# Editing a minibinder against the lasso peptide biosynthesis B2 protein

The target is the lasso peptide biosynthesis B2 protein from Acidicapsa.

Target sequence: MRDLLLFLEAYARLIGHDLFLSKNGLAALHGAIKRYPLRSRRRQSISIEHMSYLVDLACAFYPKRAMCLQRSAVLVKMLRRHGVPALLVIGAQKLPFRAHAWVEVEGKIINDRLALRETFLVMEVC

Starting binder: NDSYEKEILELFDELFELMGKSKVVKSLKKAFKKEEDDFDDEDLEDAIEILKYLIDIIKELKKKNQ

Predicted complex (target, then binder):
Amino acid sequence: MRDLLLFLEAYARLIGHDLFLSKNGLAALHGAIKRYPLRSRRRQSISIEHMSYLVDLACAFYPKRAMCLQRSAVLVKMLRRHGVPALLVIGAQKLPFRAHAWVEVEGKIINDRLALRETFLVMEVC
Amino acid sequence: NDSYEKEILELFDELFELMGKSKVVKSLKKAFKKEEDDFDDEDLEDAIEILKYLIDIIKELKKKNQ
Repeated sequence: MRDLLLFLEAYARLIGHDLFLSKNGLAALHGAIKRYPLRSRRRQSISIEHMSYLVDLACAFYPKRAMCLQRSAVLVKMLRRHGVPALLVIGAQKLPFRAHAWVEVEGKIINDRLALRETFLVMEVC
Repeated sequence: NDSYEKEILELFDELFELMGKSKVVKSLKKAFKKEEDDFDDEDLEDAIEILKYLIDIIKELKKKNQ
């Protein structure tokens, strides 16, 4: 039951992200994420890794490719709603060149096993 | 594929100017050009989205600071 509800939230937030961009444009996204509040959290909790997995699962059923920025923005909002102080991180790497968005909690990368902190330059955090 | 790569180069040029002719941005563009044909389409799509996002953030910050 809890997993189904979280999956449905993730899927709804994927749709909401696309609708937000179609109405407000990409420029408004940064401010929206920066202002998205951290809710208080009680003792029962879903693990951060499990929530990231449910977002990935929702992306797999989504009818278009959810890009790294969309996946990460959805996860940040879900984590904050569930009391986890998540940050959206944007970075770039030179060798090989990559530009990427991912989620960090207390300095730990949550949703990207290929994000190499040692080789990425962090360009923006919100 | 060719259109994605062209778009990325244009986005690097815009970002370079917005960030005060940043050496970091110039270095990233140079690295991209060196390995341009080695990227799959998903990597290129991600790069386009991220570069557009950064450009828009910087434009908003400049508007606020005027």

All structures and binding changes here come from computed predictions of each mutant's interface, not from measurements.

## Lys52 to Val and Leu54 to Tyr

Do Lys52 to Val and Leu54 to Tyr make the binder less effective?

Prediction: Yes, far less effective than the starting design, our reference until a mutant improves on it. Lys52 only grazes target Leu26, while Leu54 rests against target Ile90 and Met123. The mutant has no reliable placement. Tyrosine may be too bulky, but either edit could be responsible.

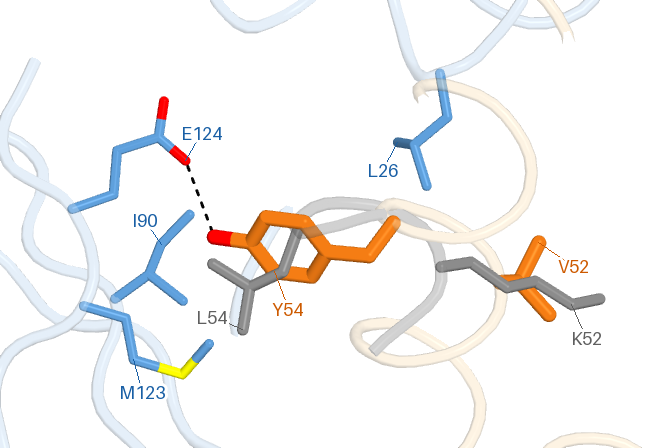
Leu54 to Tyr and Lys52 to Val (old side chains gray, new orange), with target Leu26, Ile90, Met123 and Glu124 in blue. In every panel, a dashed line is a polar contact in that particular model; the discussion ignores those that don't recur across predictions.

## Phe32 to Leu

Does Phe32 to Leu help, hurt or make no difference?

Prediction: It hurts badly. Phe32, in the binder's second helix, lies against target Phe97. With leucine, the binding arrangement becomes uncertain, perhaps because its shape fits this spot poorly.

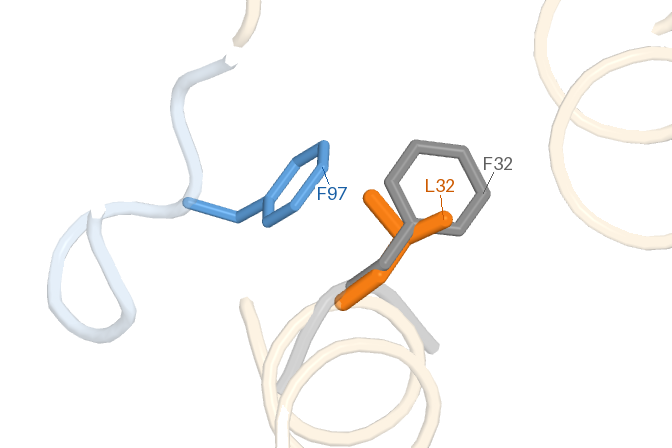
Phe32 to Leu beside target Phe97.

## Glu45 to Ile

Does Glu45 to Ile affect binding?

Prediction: It seems to: binding weakens sharply. Glu45, in the binder's third helix, forms a salt bridge with target Arg65. Isoleucine has no charge to offer, which may explain why the mutant finds no convincing fit.

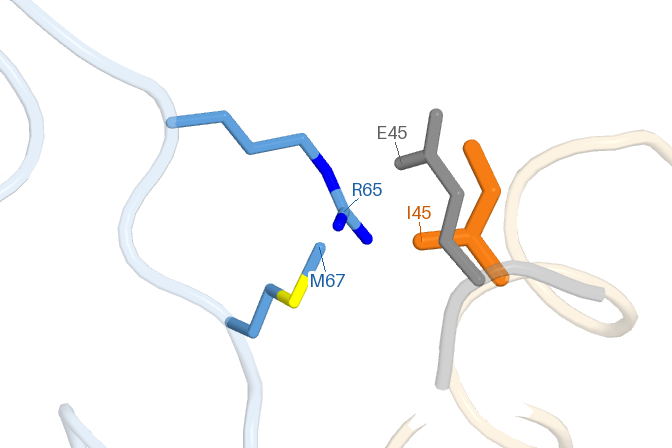
Glu45 to Ile near target Arg65 and Met67.

## Phe39 to Tyr

Does Phe39 to Tyr strengthen the binder's hold?

Prediction: Yes, greatly. This binder loop residue keeps its ring against target Phe97, and the added hydroxyl allows a hydrogen bond to that residue's backbone, plausibly anchoring the loop. Binder Ala47 also gains contact with Phe97. This mutant becomes the reference.

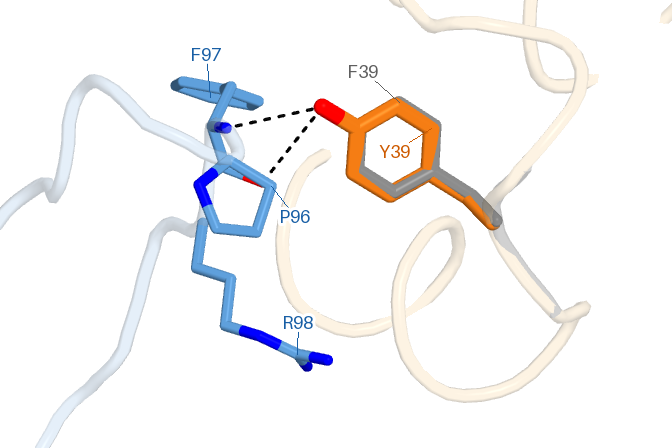
Phe39 to Tyr with target Pro96, Phe97 and Arg98.

## Asp56 to Trp

Does Asp56 to Trp make the binder less effective?

Prediction: Yes, much less effective. Both side chains touch target Leu26 and Ala27, so the contacts don't explain the drop.

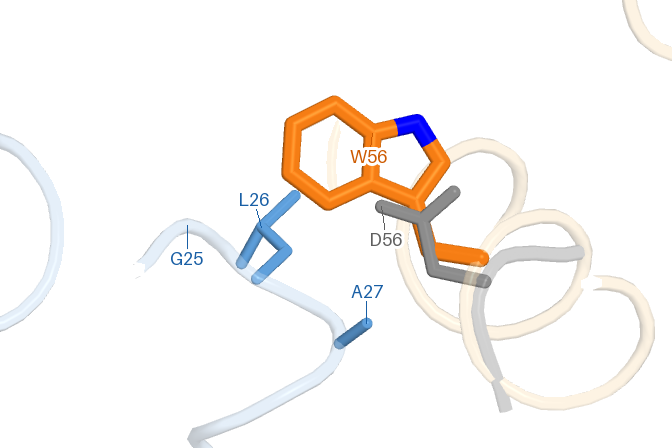
Asp56 to Trp alongside target Gly25, Leu26 and Ala27.

## Glu45 to Phe

Is Glu45 to Phe helpful, harmful or neutral?

Prediction: Very harmful. The ring reaches target Met67 but gives up the salt bridge to target Arg65. Binder Glu42 also stops packing against that arginine, and binder Asp46 loses its bridge to it. A hydrophobic contact appears to be a poor trade for this charged network.

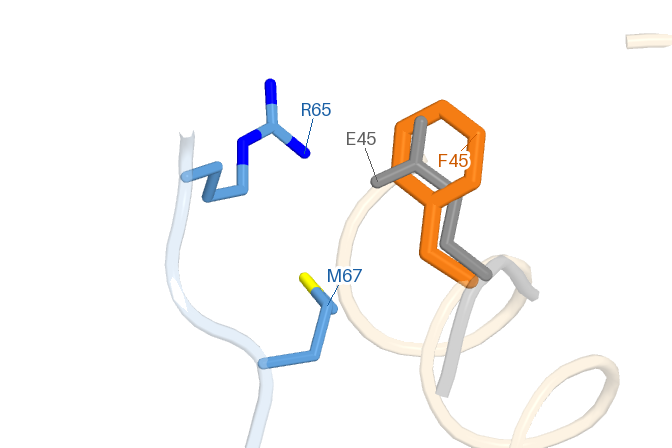
Glu45 to Phe near target Arg65 and Met67.

## Ile50 to Gln

Does Ile50 to Gln change how well the design binds?

Prediction: It appears to: binding is far weaker, with no dependable pose. Ile50 nestles among target Cys68, Ile90, Ala99, His100 and Ala101. Burying a polar amide in this mostly nonpolar patch is probably costly.

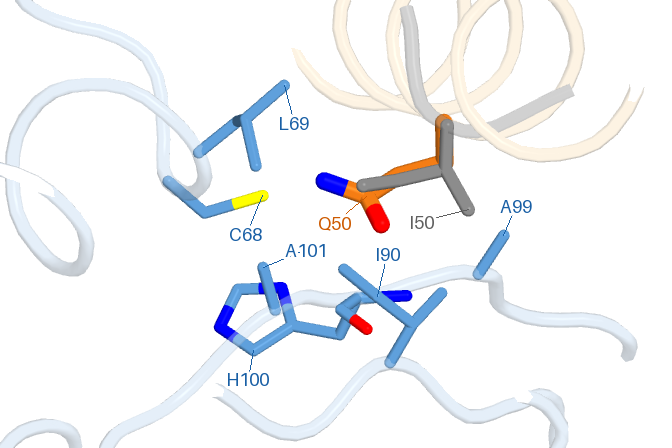
Ile50 to Gln, overlaid on the reference pose, among target Cys68, Ile90, Ala99, His100 and Ala101.

## Leu28 to His

Does Leu28 to His tighten the binder's grip?

Prediction: No, binding gets much weaker. From the second helix, Leu28 touches target Ala92, Lys94, Phe97 and Met123. The mutant cannot be placed reliably, suggesting that a flat, polar ring replaces leucine poorly here.

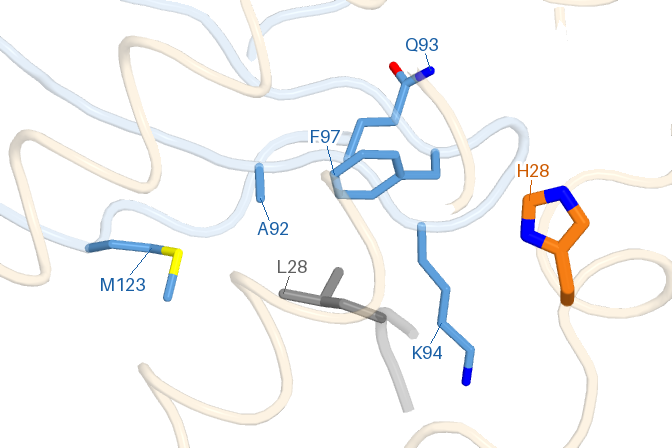
Leu28 to His, overlaid on the reference pose, with target Ala92, Lys94, Phe97 and Met123.

## Phe32 to Ile and Glu49 to Gln

Do Phe32 to Ile and Glu49 to Gln leave the binder less effective?

Prediction: No, it is about equally effective. Ile32 still meets target Phe97, and Gln49 still meets target Met67 and Leu69. Binder Ile8 gains contact with Phe97, and binder Asp46 gains a hydrogen bond to the target's Cys68 backbone. Position 32 can apparently do without a ring, at least alongside Gln49, though the contacts don't explain why leucine fares so much worse. Neither edit is kept.

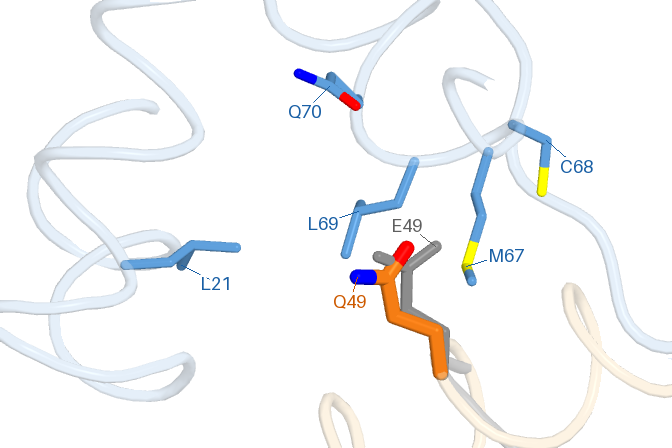
Glu49 to Gln near target Met67, Cys68 and Leu69.

## Ala47 to Glu

How does Ala47 to Glu rate: helpful, harmful or neutral?

Prediction: Very harmful. Alanine's methyl group sits against target Phe97. The mutant has no clear binding arrangement, possibly because a longer, charged side chain lacks room.

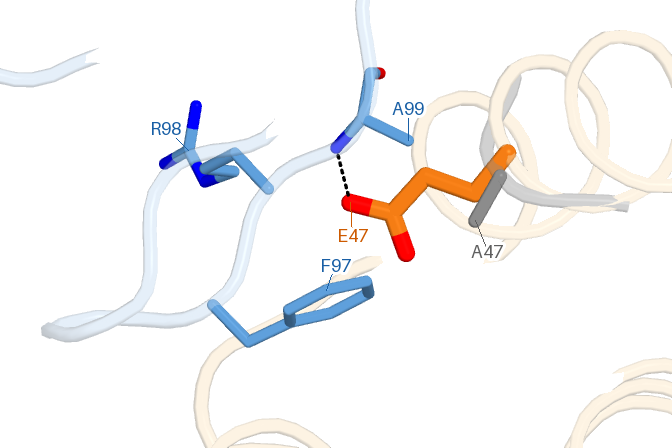
Ala47 to Glu with target Phe97, Arg98 and Ala99.

## Ala47 to Arg

Does Ala47 to Arg affect binding?

Prediction: It seems to: binding falls steeply. Alanine's contact with target Phe97 again gives way to an uncertain pose. Since both charges fare badly, size or charge burial is a likelier problem than sign.

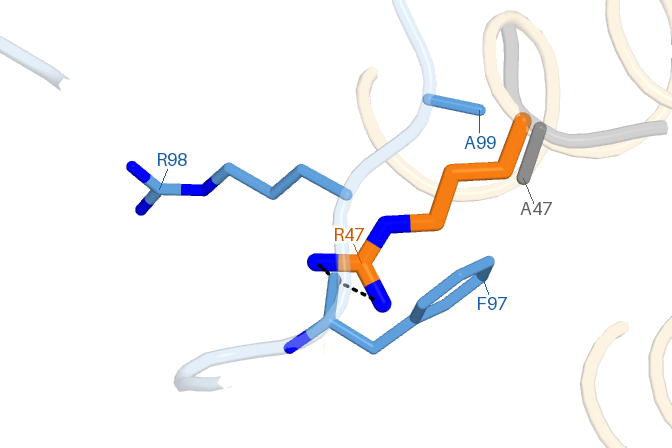
Ala47 to Arg with target Phe97, Arg98 and Ala99.

## Ala47 to Trp and Ile57 to His

Do Ala47 to Trp and Ile57 to His strengthen the hold?

Prediction: No, it gets far weaker. In the reference, Ala47 touches target Phe97 and Ile57 touches target His30, but the mutant has no convincing fit. Crowding at 47 is plausible, although His57 may contribute.

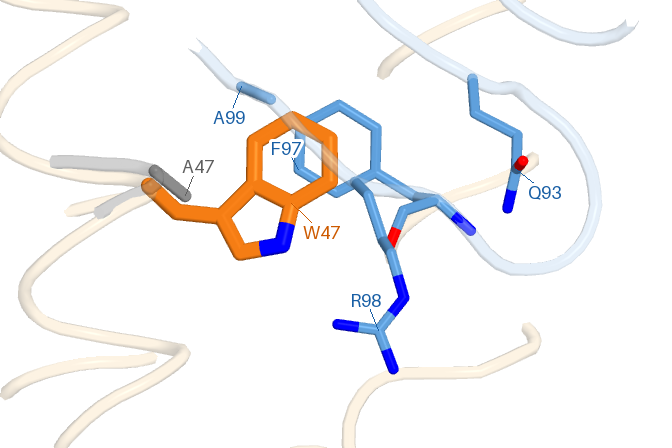
Ala47 to Trp, overlaid on the reference pose, near target Gln93, Phe97, Arg98 and Ala99.

## Tyr39 to Asn and Tyr53 to Val

Do Tyr39 to Asn and Tyr53 to Val make binding less effective?

Prediction: Yes, far less, and the pose is uncertain. Tyr39 holds target Phe97, while Tyr53 spans target Leu26, Leu29, His30, Leu69 and Ile90. Shorter side chains probably cannot cover those surfaces, but the two effects cannot be separated.

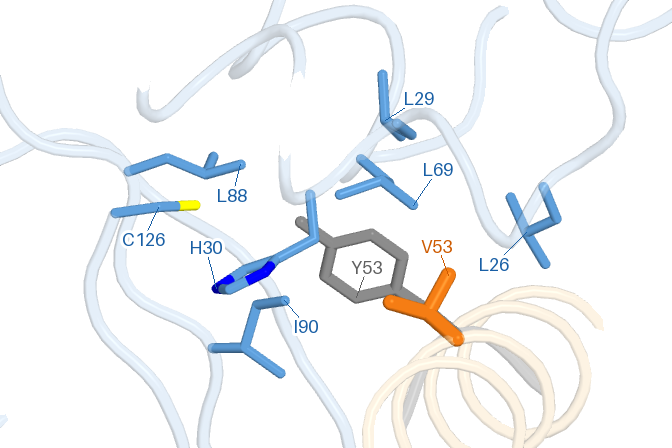
Tyr53 to Val among target Leu26, Leu29, His30, Leu69 and Ile90.

## Tyr53 to Arg

Does Tyr53 to Arg help, hurt or change nothing?

Prediction: It hurts severely, leaving no trustworthy placement. Arginine has length, but its charge presumably suits the target's leucine-rich patch much less than tyrosine's ring does.

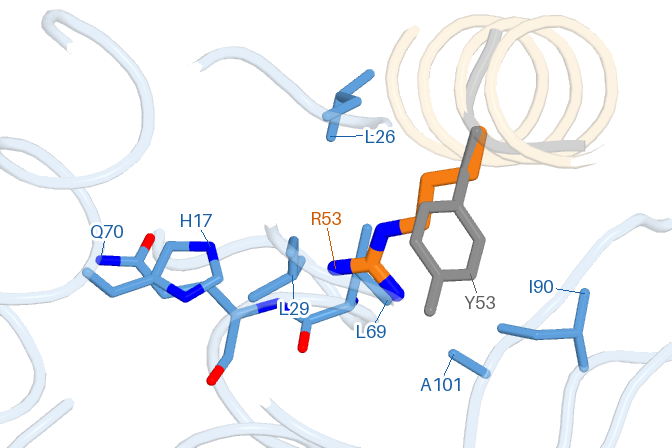
Tyr53 to Arg, overlaid on the reference pose, with target Leu26, Leu29, Leu69 and Ile90.

## Tyr39 to Trp

Does Tyr39 to Trp alter binding?

Prediction: Apparently so: binding weakens greatly. Tyrosine offers target Phe97 both packing and a backbone hydrogen bond, whereas tryptophan yields no reliable pose. Since phenylalanine also trails tyrosine, ring size and the hydroxyl may both matter.

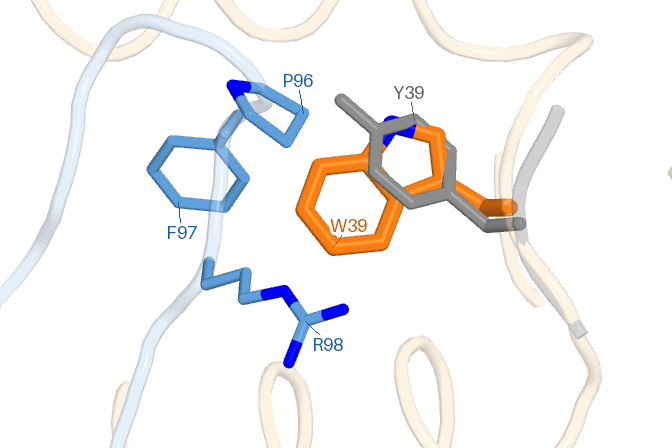
Tyr39 to Trp with target Pro96, Phe97 and Arg98.

## Phe12 to Ala and Glu45 to Trp

Do Phe12 to Ala and Glu45 to Trp give a firmer hold?

Prediction: No, a much weaker one, with no clear placement. The edits remove a first-helix ring that touches target Phe97 and the charge that pairs with target Arg65. Earlier mutants make position 45 a suspect, while alanine's share is unknown.

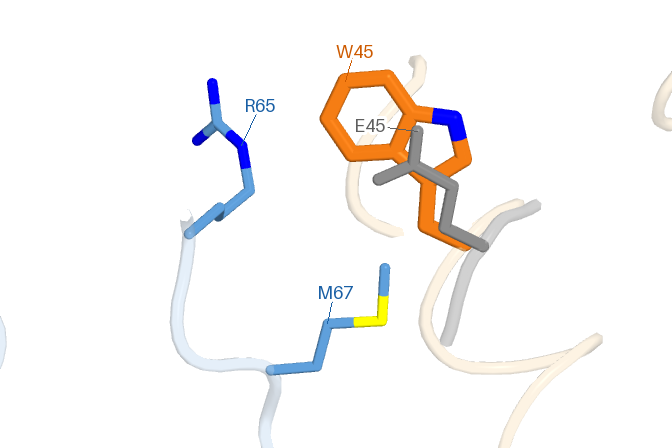
Glu45 to Trp near target Arg65 and Met67.

## Leu61 to Arg

Does Leu61 to Arg make the binder less effective?

Prediction: No, more effective. Leu61 has no consistent target contact, but arginine forms a salt bridge with target Glu124, the likely source of the gain. Binder Leu54 also meets Glu124, while binder Asp56 loses contact with target Leu26. This mutant, carrying Tyr39 and Arg61, becomes the reference.

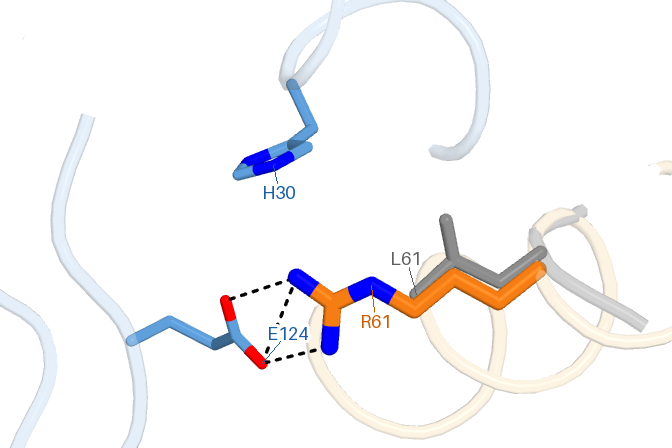
Leu61 to Arg with target His30 and Glu124.

## Lys6 to Asp and Glu49 to Ile

Are Lys6 to Asp and Glu49 to Ile together helpful, harmful or neutral?

Prediction: Roughly neutral. Position 6 makes no lasting target contact either way, and Ile49 keeps glutamate's contacts with target Met67 and Leu69. Binder Glu45, Lys52 and Tyr53 gain contacts with target Met67, Leu26 and Leu88, respectively, but Tyr53 loses a hydrogen bond to target His30. These shifts may cancel out, and the reference stays.

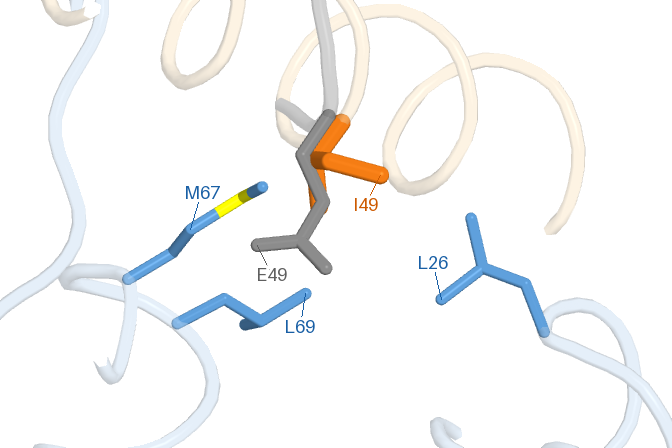
Glu49 to Ile near target Leu26, Met67 and Leu69.

## Phe12 to Leu and Glu49 to Met

Do Phe12 to Leu and Glu49 to Met affect binding?

Prediction: They seem to: binding improves. Leu12 preserves the contact with target Phe97, while the flexible, nonpolar Met49 keeps target Met67 and Leu69 and adds Leu26. Binder Ile8 and Asp56 pick up target Phe97 and Leu26, respectively, and binder Asp46 hydrogen bonds to the target's Cys68 backbone. Binder Ile57 loses contact with target Glu124. Better packing may explain the gain, though neither edit can be credited alone. Both are kept.

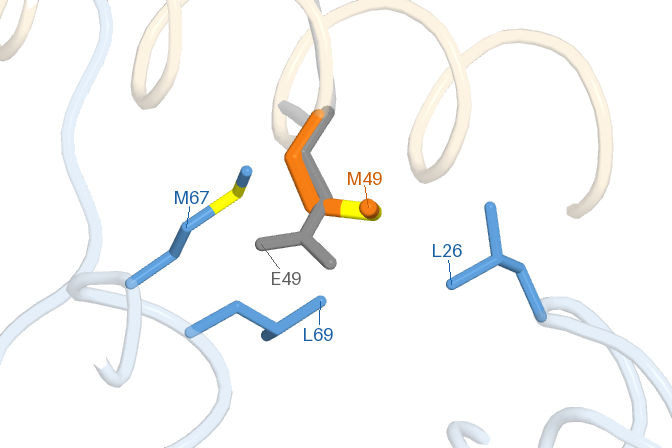
Glu49 to Met near target Leu26, Met67 and Leu69.

## The resulting design and what the target wants

The best design combines Phe12 to Leu, Phe39 to Tyr, Glu49 to Met and Leu61 to Arg. Its interface is confidently modelled, and it is predicted to bind far better than the start.

Final binder: NDSYEKEILELLDELFELMGKSKVVKSLKKAFKKEEDDYDDEDLEDAIMILKYLIDIIKERKKKNQ

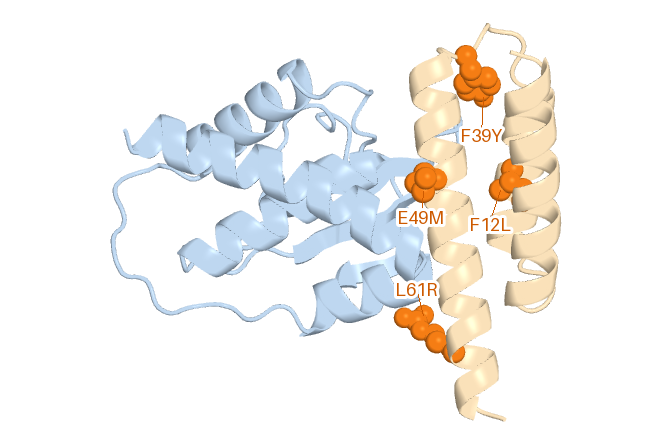
The final complex, with the target pale blue, the binder pale orange and the changed side chains as orange spheres.

The predictions favor a hydrophobic core on the binder's third helix, with aliphatic Ile50 and aromatic Tyr53 covering the area around target Leu69 and Ile90. Leu54 and Met49 extend that surface, the latter favored in combination with Leu12.

Around target Phe97, they favor a close fit from binder Leu12, Leu28, Phe32, a small Ala47 and Tyr39. Tyrosine is the best residue tried at 39, although the final model shows its packing without the backbone hydrogen bond.

At the edges, they favor complementary charges: binder Glu45 and Asp46 for target Arg65, binder Asp43 for target Arg98, and binder Arg61 for target Glu124.

The predictions argue against polar or charged replacements at binder positions 28, 50 and 53, larger residues at 47, hydrophobic ones at 45, leucine at 32, and tryptophan at 39 or 56.